Side-chain swaps in a nanobody against the copper chaperone NosL

A glutamate in a loop of the target is the landmark of this site: the starting nanobody lays side chains against it and also hydrogen bonds to it through the backbone. The target is the copper chaperone NosL from Planococcus, possibly just one domain of it.

Target sequence: MKKWILIAITVMILSGCGETDFTPRAIEAETDICAVCNMSITHEEYAAQLIEEDGDHLVFDDLGCLIEHINEMDQAELGAAFIKDAQTNEWLNIERAAYVYAPGEWTPMSYHVLAFENTDAAQQWLDGGQQGELLALDDLYGFDWGNHH

Starting nanobody, 125 residues: QVQLVESGGGLVQPGGSLRLSCAASGFTFFLFYMNWVRQPPGKGLEWVSDILSFGGEETYADSVEGRFTIIRDNDKKMVYLQMTSLKTEDTAVYYCARGGYRSYSGGYLEGLDYEGQGTQVTVSS

Co-folded model of the target and the binder:
């Protein structure tokens, strides 16, 4: 039901019917530059991206860099934003994903936040013996990203 | 203080139309996707529709797709539900809810915050 509607919306976006395309793109490892730290993205499995209302793409080393950028930008310029699923490596819309703060897990910028398709997936990952806590989207915007942690 | 105030409900005949409104305050509205949920008489909550904050992607429950339209206005911090071709099965108290909220119990409608009083929609001949 929801998946079917999302598929239909994705097809409509891909058809290019005069709207800005908010489809996430593949990361070109070693070539793409993080918009926040200005370094090459070497670990695409943690990458994030943002598509502006005009269709321009920005890419980031991880979720923390993405959220830092969102906090500094004019919200009217933001079209969509995406983060890699920690289990499937598929792109997740940041507004729908579930999040875990897992200080024992490595991430490129040491923010230690992982994204999952939904709360059930995040909880299942935690139930597998991992140390961490669920975060909601609200938590991310106020989260202490620890500048260079 | 987070507030979600629903309005626009009423009594309407089958086949009629109605527009619900939700006024939001007390939080950074544009950071949250917004939802409509409903509670039919003697039943649990049902998810109806949602709309993303960025880009405005909309999704709908099968039972209302093609008849209902969700709309958001980030400047006015408003969410609307335009209902057409109403059926007696649409009779319910309608609530707006913000998504991505931390404090939720497991089970149905996880991650939604529906704190308002709701607005009653009654579809009856």
């Amino acid at each position: 039901m929801k998946k079917w509607i999302l598929i239909a919306i994705t097809v409509m976006i891909l058809s290019g019917c005069g709207e800005t395309d908010f489809t996430p793109r593949a990361i070109e490892a070693e070539t793409d530059i993080c918009a926040v730290c200005n370094m090459s993205i070497t670990h695409e499995e943690y990458a994030a991206q943002l598509i502006e209302e005009d269709g321009d793409h920005l890419v980031f080393d991880d979720l923390g860099c993405l959220i830092e950028h969102i906090n500094e930008m004019d919200q009217a310029e933001l079209g969509a934003a995406f983060i890699k699923d920690a289990q499937t490596n598929e792109w997740l819309n940041i507004e729908r994903a579930a999040y875990v703060y897992a200080p024992g897990e490595w991430t490129p910028m040491s923010y230690h936040v992982l994204a999952f398709e939904n709360t059930d997936a995040a909880q299942q990952w935690l139930d597998g013996g991992q140390q961490g806590e669920l975060l909601a989207l609200d938590d991310l915007y106020g989260f202490d990203w620890g500048n260079h942690h | 203080q987070v507030q979600l105030v629903e309005s626009g409900g009423g009594l309407v005949q089958p086949g009629g139309s109605l527009r619900l409104s939700c006024a939001a305050s007390g939080f950074t509205f544009f950071l949250f996707y917004m939802n409509w949920v409903r509670q039919p008489p003697g039943k649990g909550l049902e998810w109806v529709s949602d709309i993303l904050s960025f880009g405005g992607e909309e999704t709908y429950a099968d039972s209302v797709e093609g008849r209902f339209t969700i709309i958001r206005d980030n400047d006015k911090k408003m969410v609307y539900l335009q209902m057409t071709s109403l059926k007696t099965e649409d009779t319910a108290v309608y609530y707006c809810a913000r998504g991505g909220y931390r404090s939720y119990s497991g089970g149905y409608l996880e991650g939604l915050d529906y704190e308002g009083q709701g607005t009653q929609v009654t579809v009856s001949s």

Every structure and binding outcome here comes from computation, with no experiment behind it. Numbering runs sequentially along each chain and follows no antibody scheme.

The glutamate is target E95, contacted by binder Y33, L52, S53 and F54, while binder D50 forms a salt bridge with target R96 next door. Binder F30, L31 and F32 rest on target Q75, Y141 and D138 respectively, and binder R102 pairs with target D139. Each design is made from, and compared with, the working design, meaning the best one so far.

1. Per the model, E57V/E58W probably impairs recognition of the target severely. Beforehand, binder E57 only grazes target R96, and binder E58 has no steady partner. The variant has no reliable pose, so there are no new contacts to read. Replacing two acids with hydrophobic groups might disturb the CDR2 region or weaken its attraction to the arginine, but neither swap can be singled out.

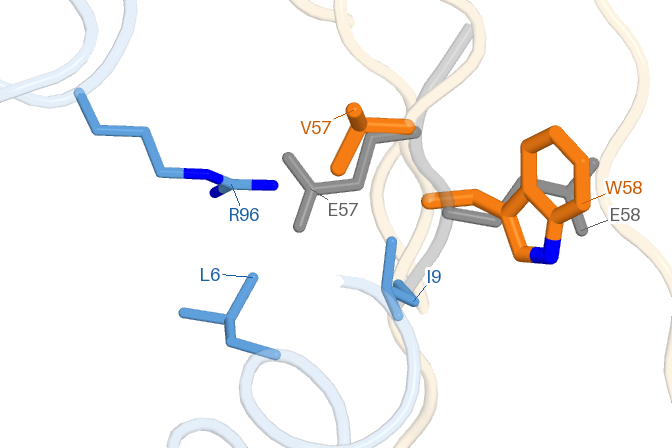
E57V/E58W laid onto the earlier pose, with target L6, I9 and R96; old side chains are gray, new ones orange and target residues blue. Dashes in these pictures mark polar contacts in a single prediction; the text follows the consensus of the predictions, so the two can differ.

2. The F30R/L52S variant is predicted to bind the target far worse. In the working design, binder F30 lies against target Q75, and binder L52 against target E95 and R96. The model cannot place the variant with confidence. Both swaps trade a hydrophobic side chain for a polar one, so lost packing at either position is a plausible cause.

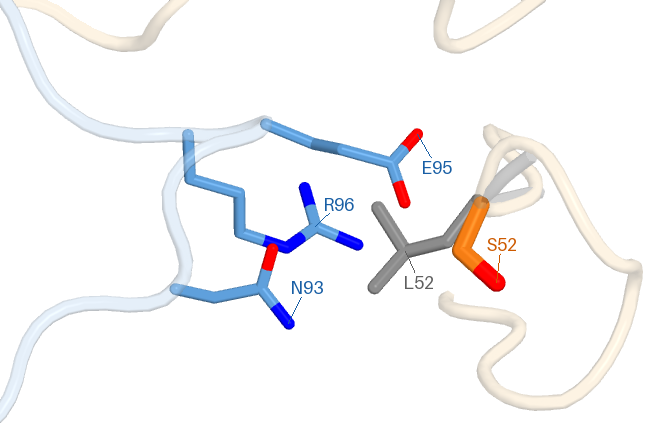
L52S laid onto the earlier pose, with target N93, E95 and R96.

3. The binder is changed by L31N/F54K. What follows for predicted binding is a large impairment. Binder L31 had rested on target Y141, and binder F54 on target L78 and E95, and no dependable pose remains. A lysine near a glutamate may look attractive, but any charge benefit seems too small to offset the loss of the leucine and the ring.

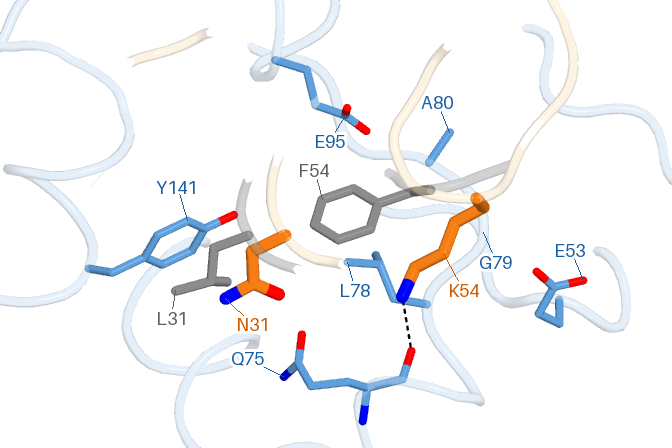
L31N/F54K, with target residues including L78, G79, E95 and Y141.

4. S53N on the binder: modelled binding far down vs. the working design. Binder S53 hydrogen bonds to target E95 through its backbone, which asparagine could in principle do too, yet the variant finds no convincing pose. My inference is that this part of CDR2 has little room for a larger side chain.

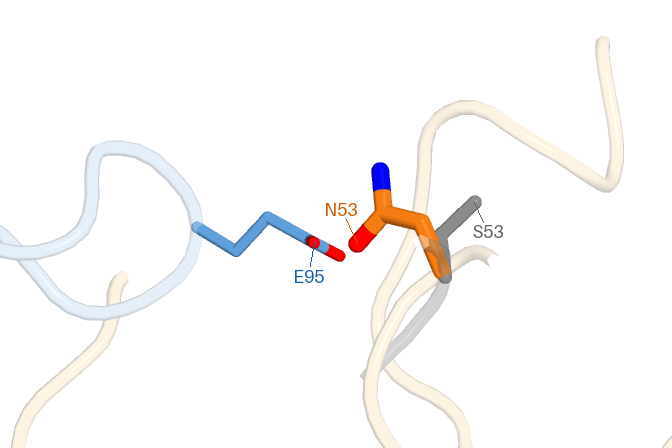
S53N laid onto the earlier pose, with target E95.

5. Per the model, S53R/E58F probably does heavy damage to recognition. The swaps replace the serine whose backbone bonds to target E95 and a glutamate with no lasting target contact. The resulting pose is too uncertain to interpret, and this pair alone cannot show which swap is responsible.

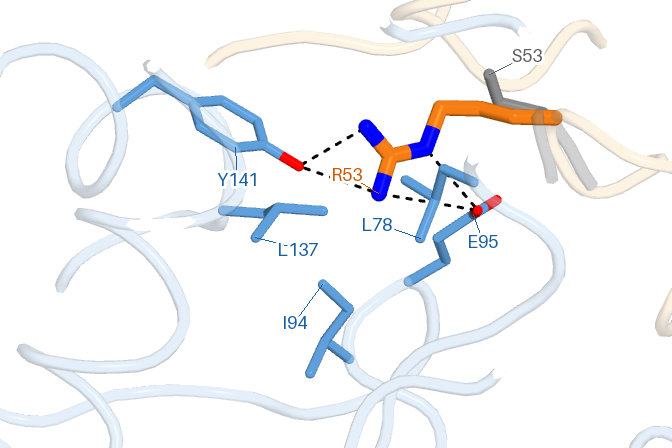
S53R from the paired swap, with target L78, I94, E95, L137 and Y141.

6. The variant with S53R alone is expected to bind far worse. Again no trustworthy pose replaces the one with the backbone bond to target E95, so the arginine is enough to do the harm without E58F. As with asparagine, crowding is a likely reason, and a charge opposite to that of target E95 does not rescue it.

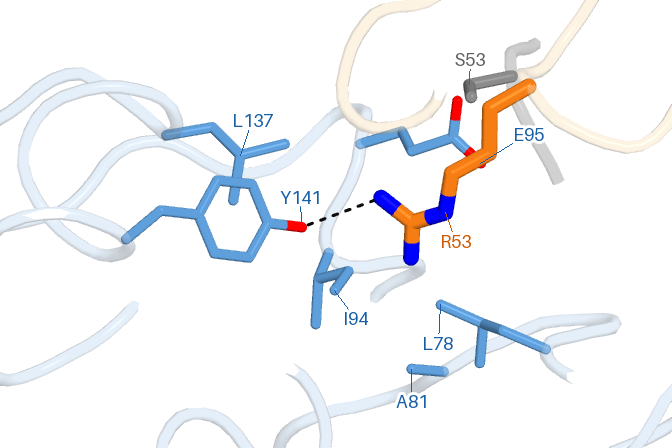
S53R, with target L78, A81, I94, E95, L137 and Y141.

7. The binder is changed by S53G/S103D. What follows for computed binding is enhancement. Binder G53 keeps the backbone bond to target E95, and position 103 has no steady contact before or after. Elsewhere, binder F30 gains target L78, binder F32 gains target Y141, and binder F54 gains target G79. Binder E110 also no longer sits close to the like-charged target D120. Glycine may let the loop settle closer, which would fit the results with larger residues, but its effect is not separated from that of S103D. Both swaps enter the working design.

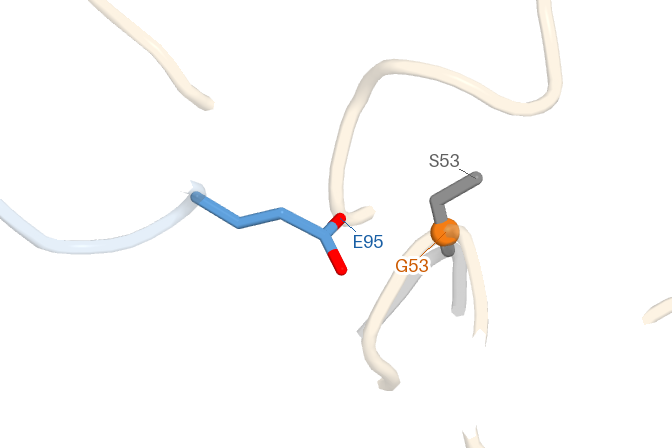
S53G, with target E95.

8. L52Y/G100Y on the binder: predicted binding sharply down vs. the working design. Binder L52 had been lying on target E95 and R96, while binder G100, in CDR3, only brushed target A136, L137 and D138. The variant cannot be placed reliably. Either tyrosine may be too bulky, and replacing glycine also restricts the shapes the backbone can take.

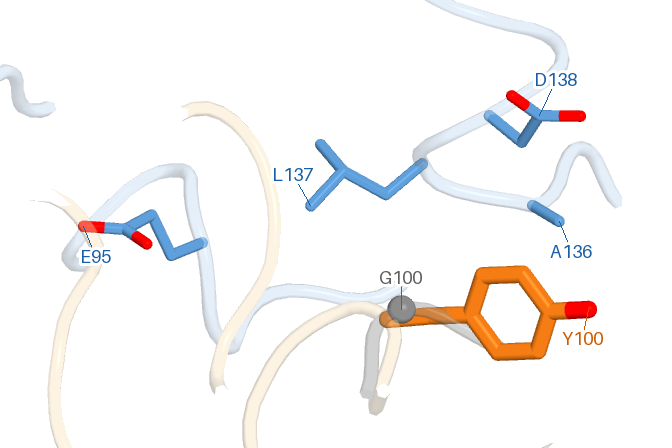
G100Y laid onto the earlier pose, with target E95, A136, L137 and D138.

9. Per the model, L31I/F54H probably impairs recognition of the target. Binder I31 still meets target Y141. Binder F54 had covered target L78, G79, A80, A81, I94 and E95, whereas H54 packs only against L78 and G79. The histidine keeps the backbone bond to target E95 and adds a hydrogen bond to the backbone of target L78. Binder F32 loses target Y141, and binder D75 loses its hydrogen bond to target Q75. The new polar contact seems a poor trade for broad hydrophobic packing, although L31I may contribute.

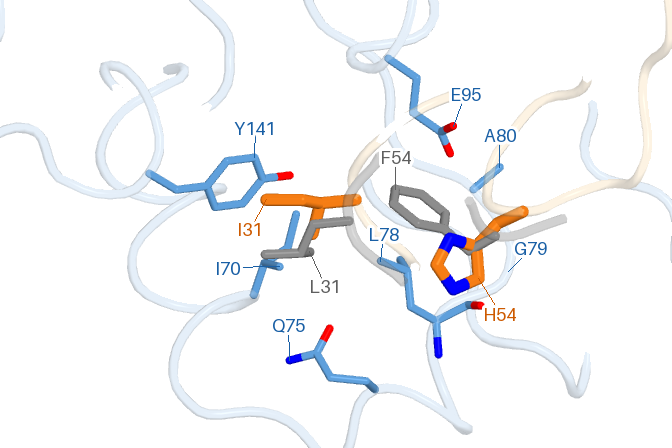
L31I/F54H, with target residues including L78, G79, A80, E95 and Y141.

10. The E57W variant binds the target far worse, going by the prediction. Binder E57 has only a glancing contact with target R96, and W57 has no steady one, so the contacts do not explain a loss this large. Both designs that remove this glutamate fare badly, which could reflect longer-range attraction or a role in loop shape.

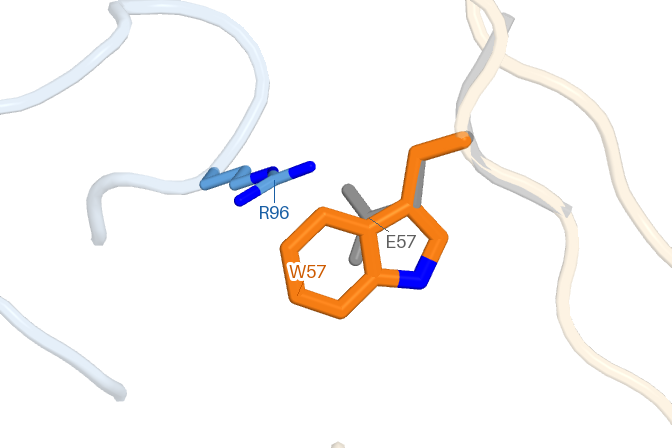
E57W with target R96, the old binder laid onto the new pose.

11. The binder is changed by R98Y. What follows for modelled binding is impairment. Binder R98, at the base of CDR3, forms a salt bridge with target D138, which the neutral tyrosine hardly reaches. Binder Y101 gains packing against target L134 and L135, but binder F30, F32 and F54 lose target L78, L137 and G79 respectively. The charge pair probably helps seat the neighbouring loops as well.

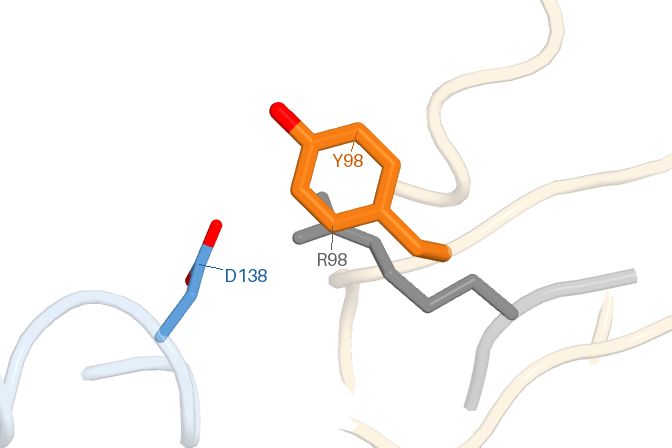
R98Y, with target D138.

12. F54P on the binder: computed binding far down vs. the working design. The phenyl ring had spanned target L78 through A81 along with I94 and E95, and the proline variant has no credible pose. Proline removes the ring, constrains the backbone and lacks the amide hydrogen needed to donate a bond to target E95. Any of these could matter.

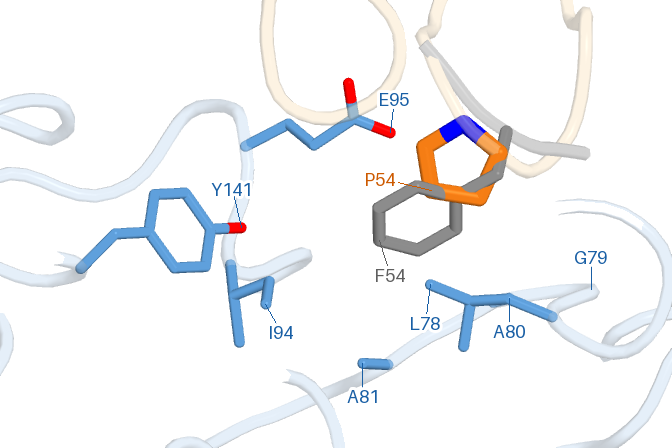
F54P laid onto the earlier pose, with target L78 through A81, I94, E95 and Y141.

13. Per the model, F54G probably weakens recognition greatly. Where the ring made broad contact, binder G54 merely skims target E53, L78, G79 and E95. Binder G55 loses its backbone bond with target G79, and a new one from binder N74 to target Q75 does not compensate. Since flexible glycine and rigid proline both do badly, the missing ring is the simplest shared explanation.

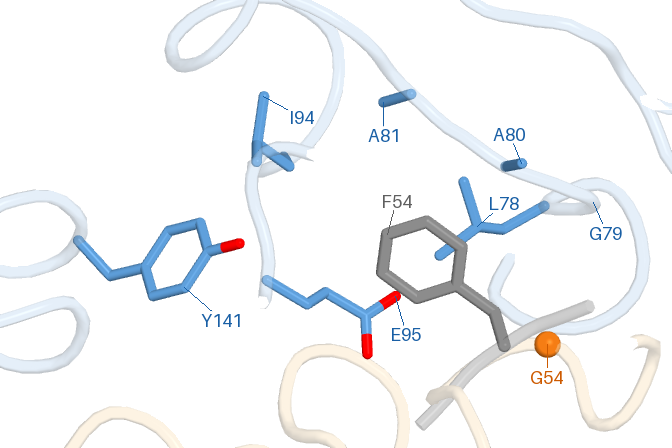
F54G, with target L78 through A81, I94, E95 and Y141.

14. The F30Y variant is predicted to bind the target better. Binder Y30 lies against target Q75 and L78, just as the phenylalanine does. Binder L52 picks up target N93, while binder F32 loses target Y141 and binder F54 loses target I94. A ring with a polar tip may suit a spot shared by glutamine and leucine, but no new hydrogen bond appears, and the contacts do not clearly account for the gain. F30Y is carried forward.

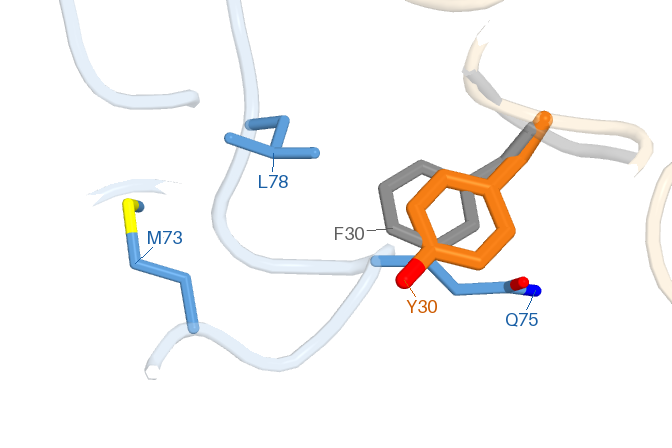
F30Y, with target M73, Q75 and L78.

15. The binder is changed by Y101V. The expected result is stronger binding. Binder Y101 had rested on target L135 and A136, and V101 sits against target D138 instead. Binder G100 gains a backbone-to-backbone bond with target D138, and binder R102 gains a hydrogen bond to the backbone of target L134 and regains the salt bridge with target D139. The smaller, beta-branched valine favors an extended backbone, which may help CDR3 line up along this stretch. Y101V joins the working design.

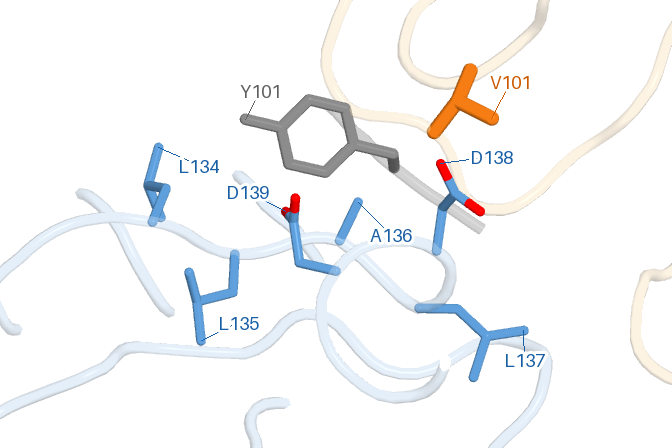
Y101V, with target L134 through D139.

16. F32M/R102W on the binder: predicted binding down vs. the working design. Binder M32 keeps the phenylalanine's contacts with target L137 and D138. Binder W102 lies against target A98, T119, L134 and A136, but gives up the arginine's salt bridge and hydrogen bond. Binder L31 gains a backbone bond to target Y141, and binder L52 loses target N93. I suspect the lost polar contacts at 102, though no design tests either swap alone.

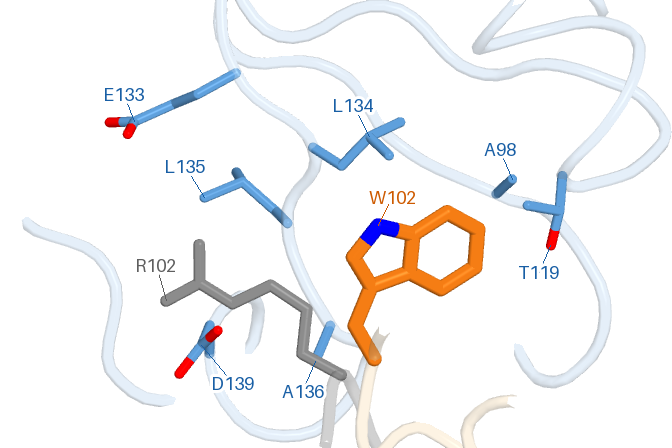
R102W, with target residues including A98, T119, L134, A136 and D139.

17. Per the model, L31E/G55D probably impairs recognition badly. Binder L31 had leaned on target Y141 and binder G55 had paired backbones with target G79, and the variant yields no reliable pose. Glutamate may be a poor substitute against the aromatic ring, and aspartate may crowd or reshape the loop at 55. The two effects cannot be told apart.

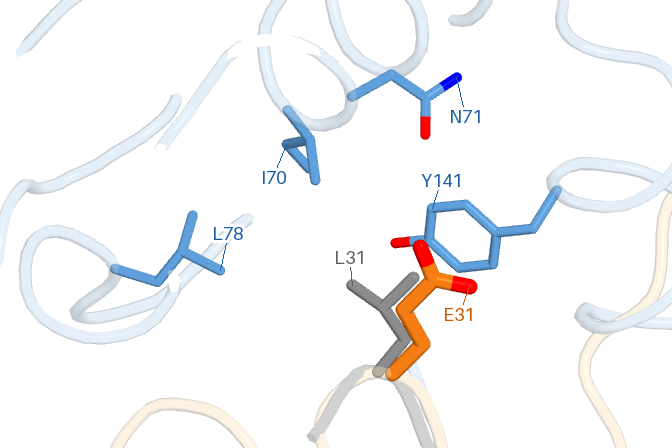
L31E laid onto the earlier pose, with target I70, N71, L78 and Y141.

The best overall is design 15, which carries F30Y/S53G/Y101V/S103D. It is predicted to bind far better than the start, and its interface is modelled with confidence.

Final sequence: QVQLVESGGGLVQPGGSLRLSCAASGFTFYLFYMNWVRQPPGKGLEWVSDILGFGGEETYADSVEGRFTIIRDNDKKMVYLQMTSLKTEDTAVYYCARGGVRDYSGGYLEGLDYEGQGTQVTVSS

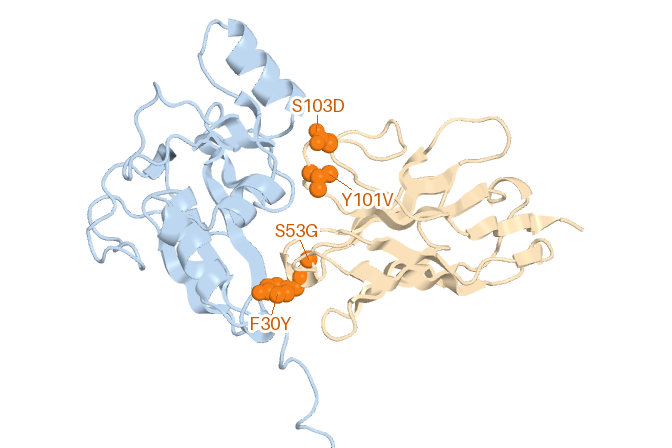
The whole final complex, with the target pale blue, the binder pale orange and the side chains that differ from the start as orange spheres.

Around target E95, the predictions favor a CDR2 with a large hydrophobic ring between very small residues. Binder F54 covers target L78 through A81 and E95, while binder G53 and G55 use their backbones to bond to target E95 and G79. Nearby, binder Y33 and L52 supply packing, and binder D50 pairs with target R96. In CDR1, tyrosine is preferred to phenylalanine at 30, and the hydrophobic L31 and F32 are retained against target Y141, L137 and D138.

Along the acidic target residues D138 and D139, the predictions favor arginines at binder 98 and 102, with glycine at 100 and a compact valine at 101 allowing backbone pairing. Single swaps argue against enlarging binder position 53, removing the ring at 54, putting tryptophan in place of E57 or giving up the charge at 98. Paired swaps suggest, less firmly, avoiding polar replacements at 31, changes in size at 52, added bulk at 55 or 100, and loss of the arginine at 102.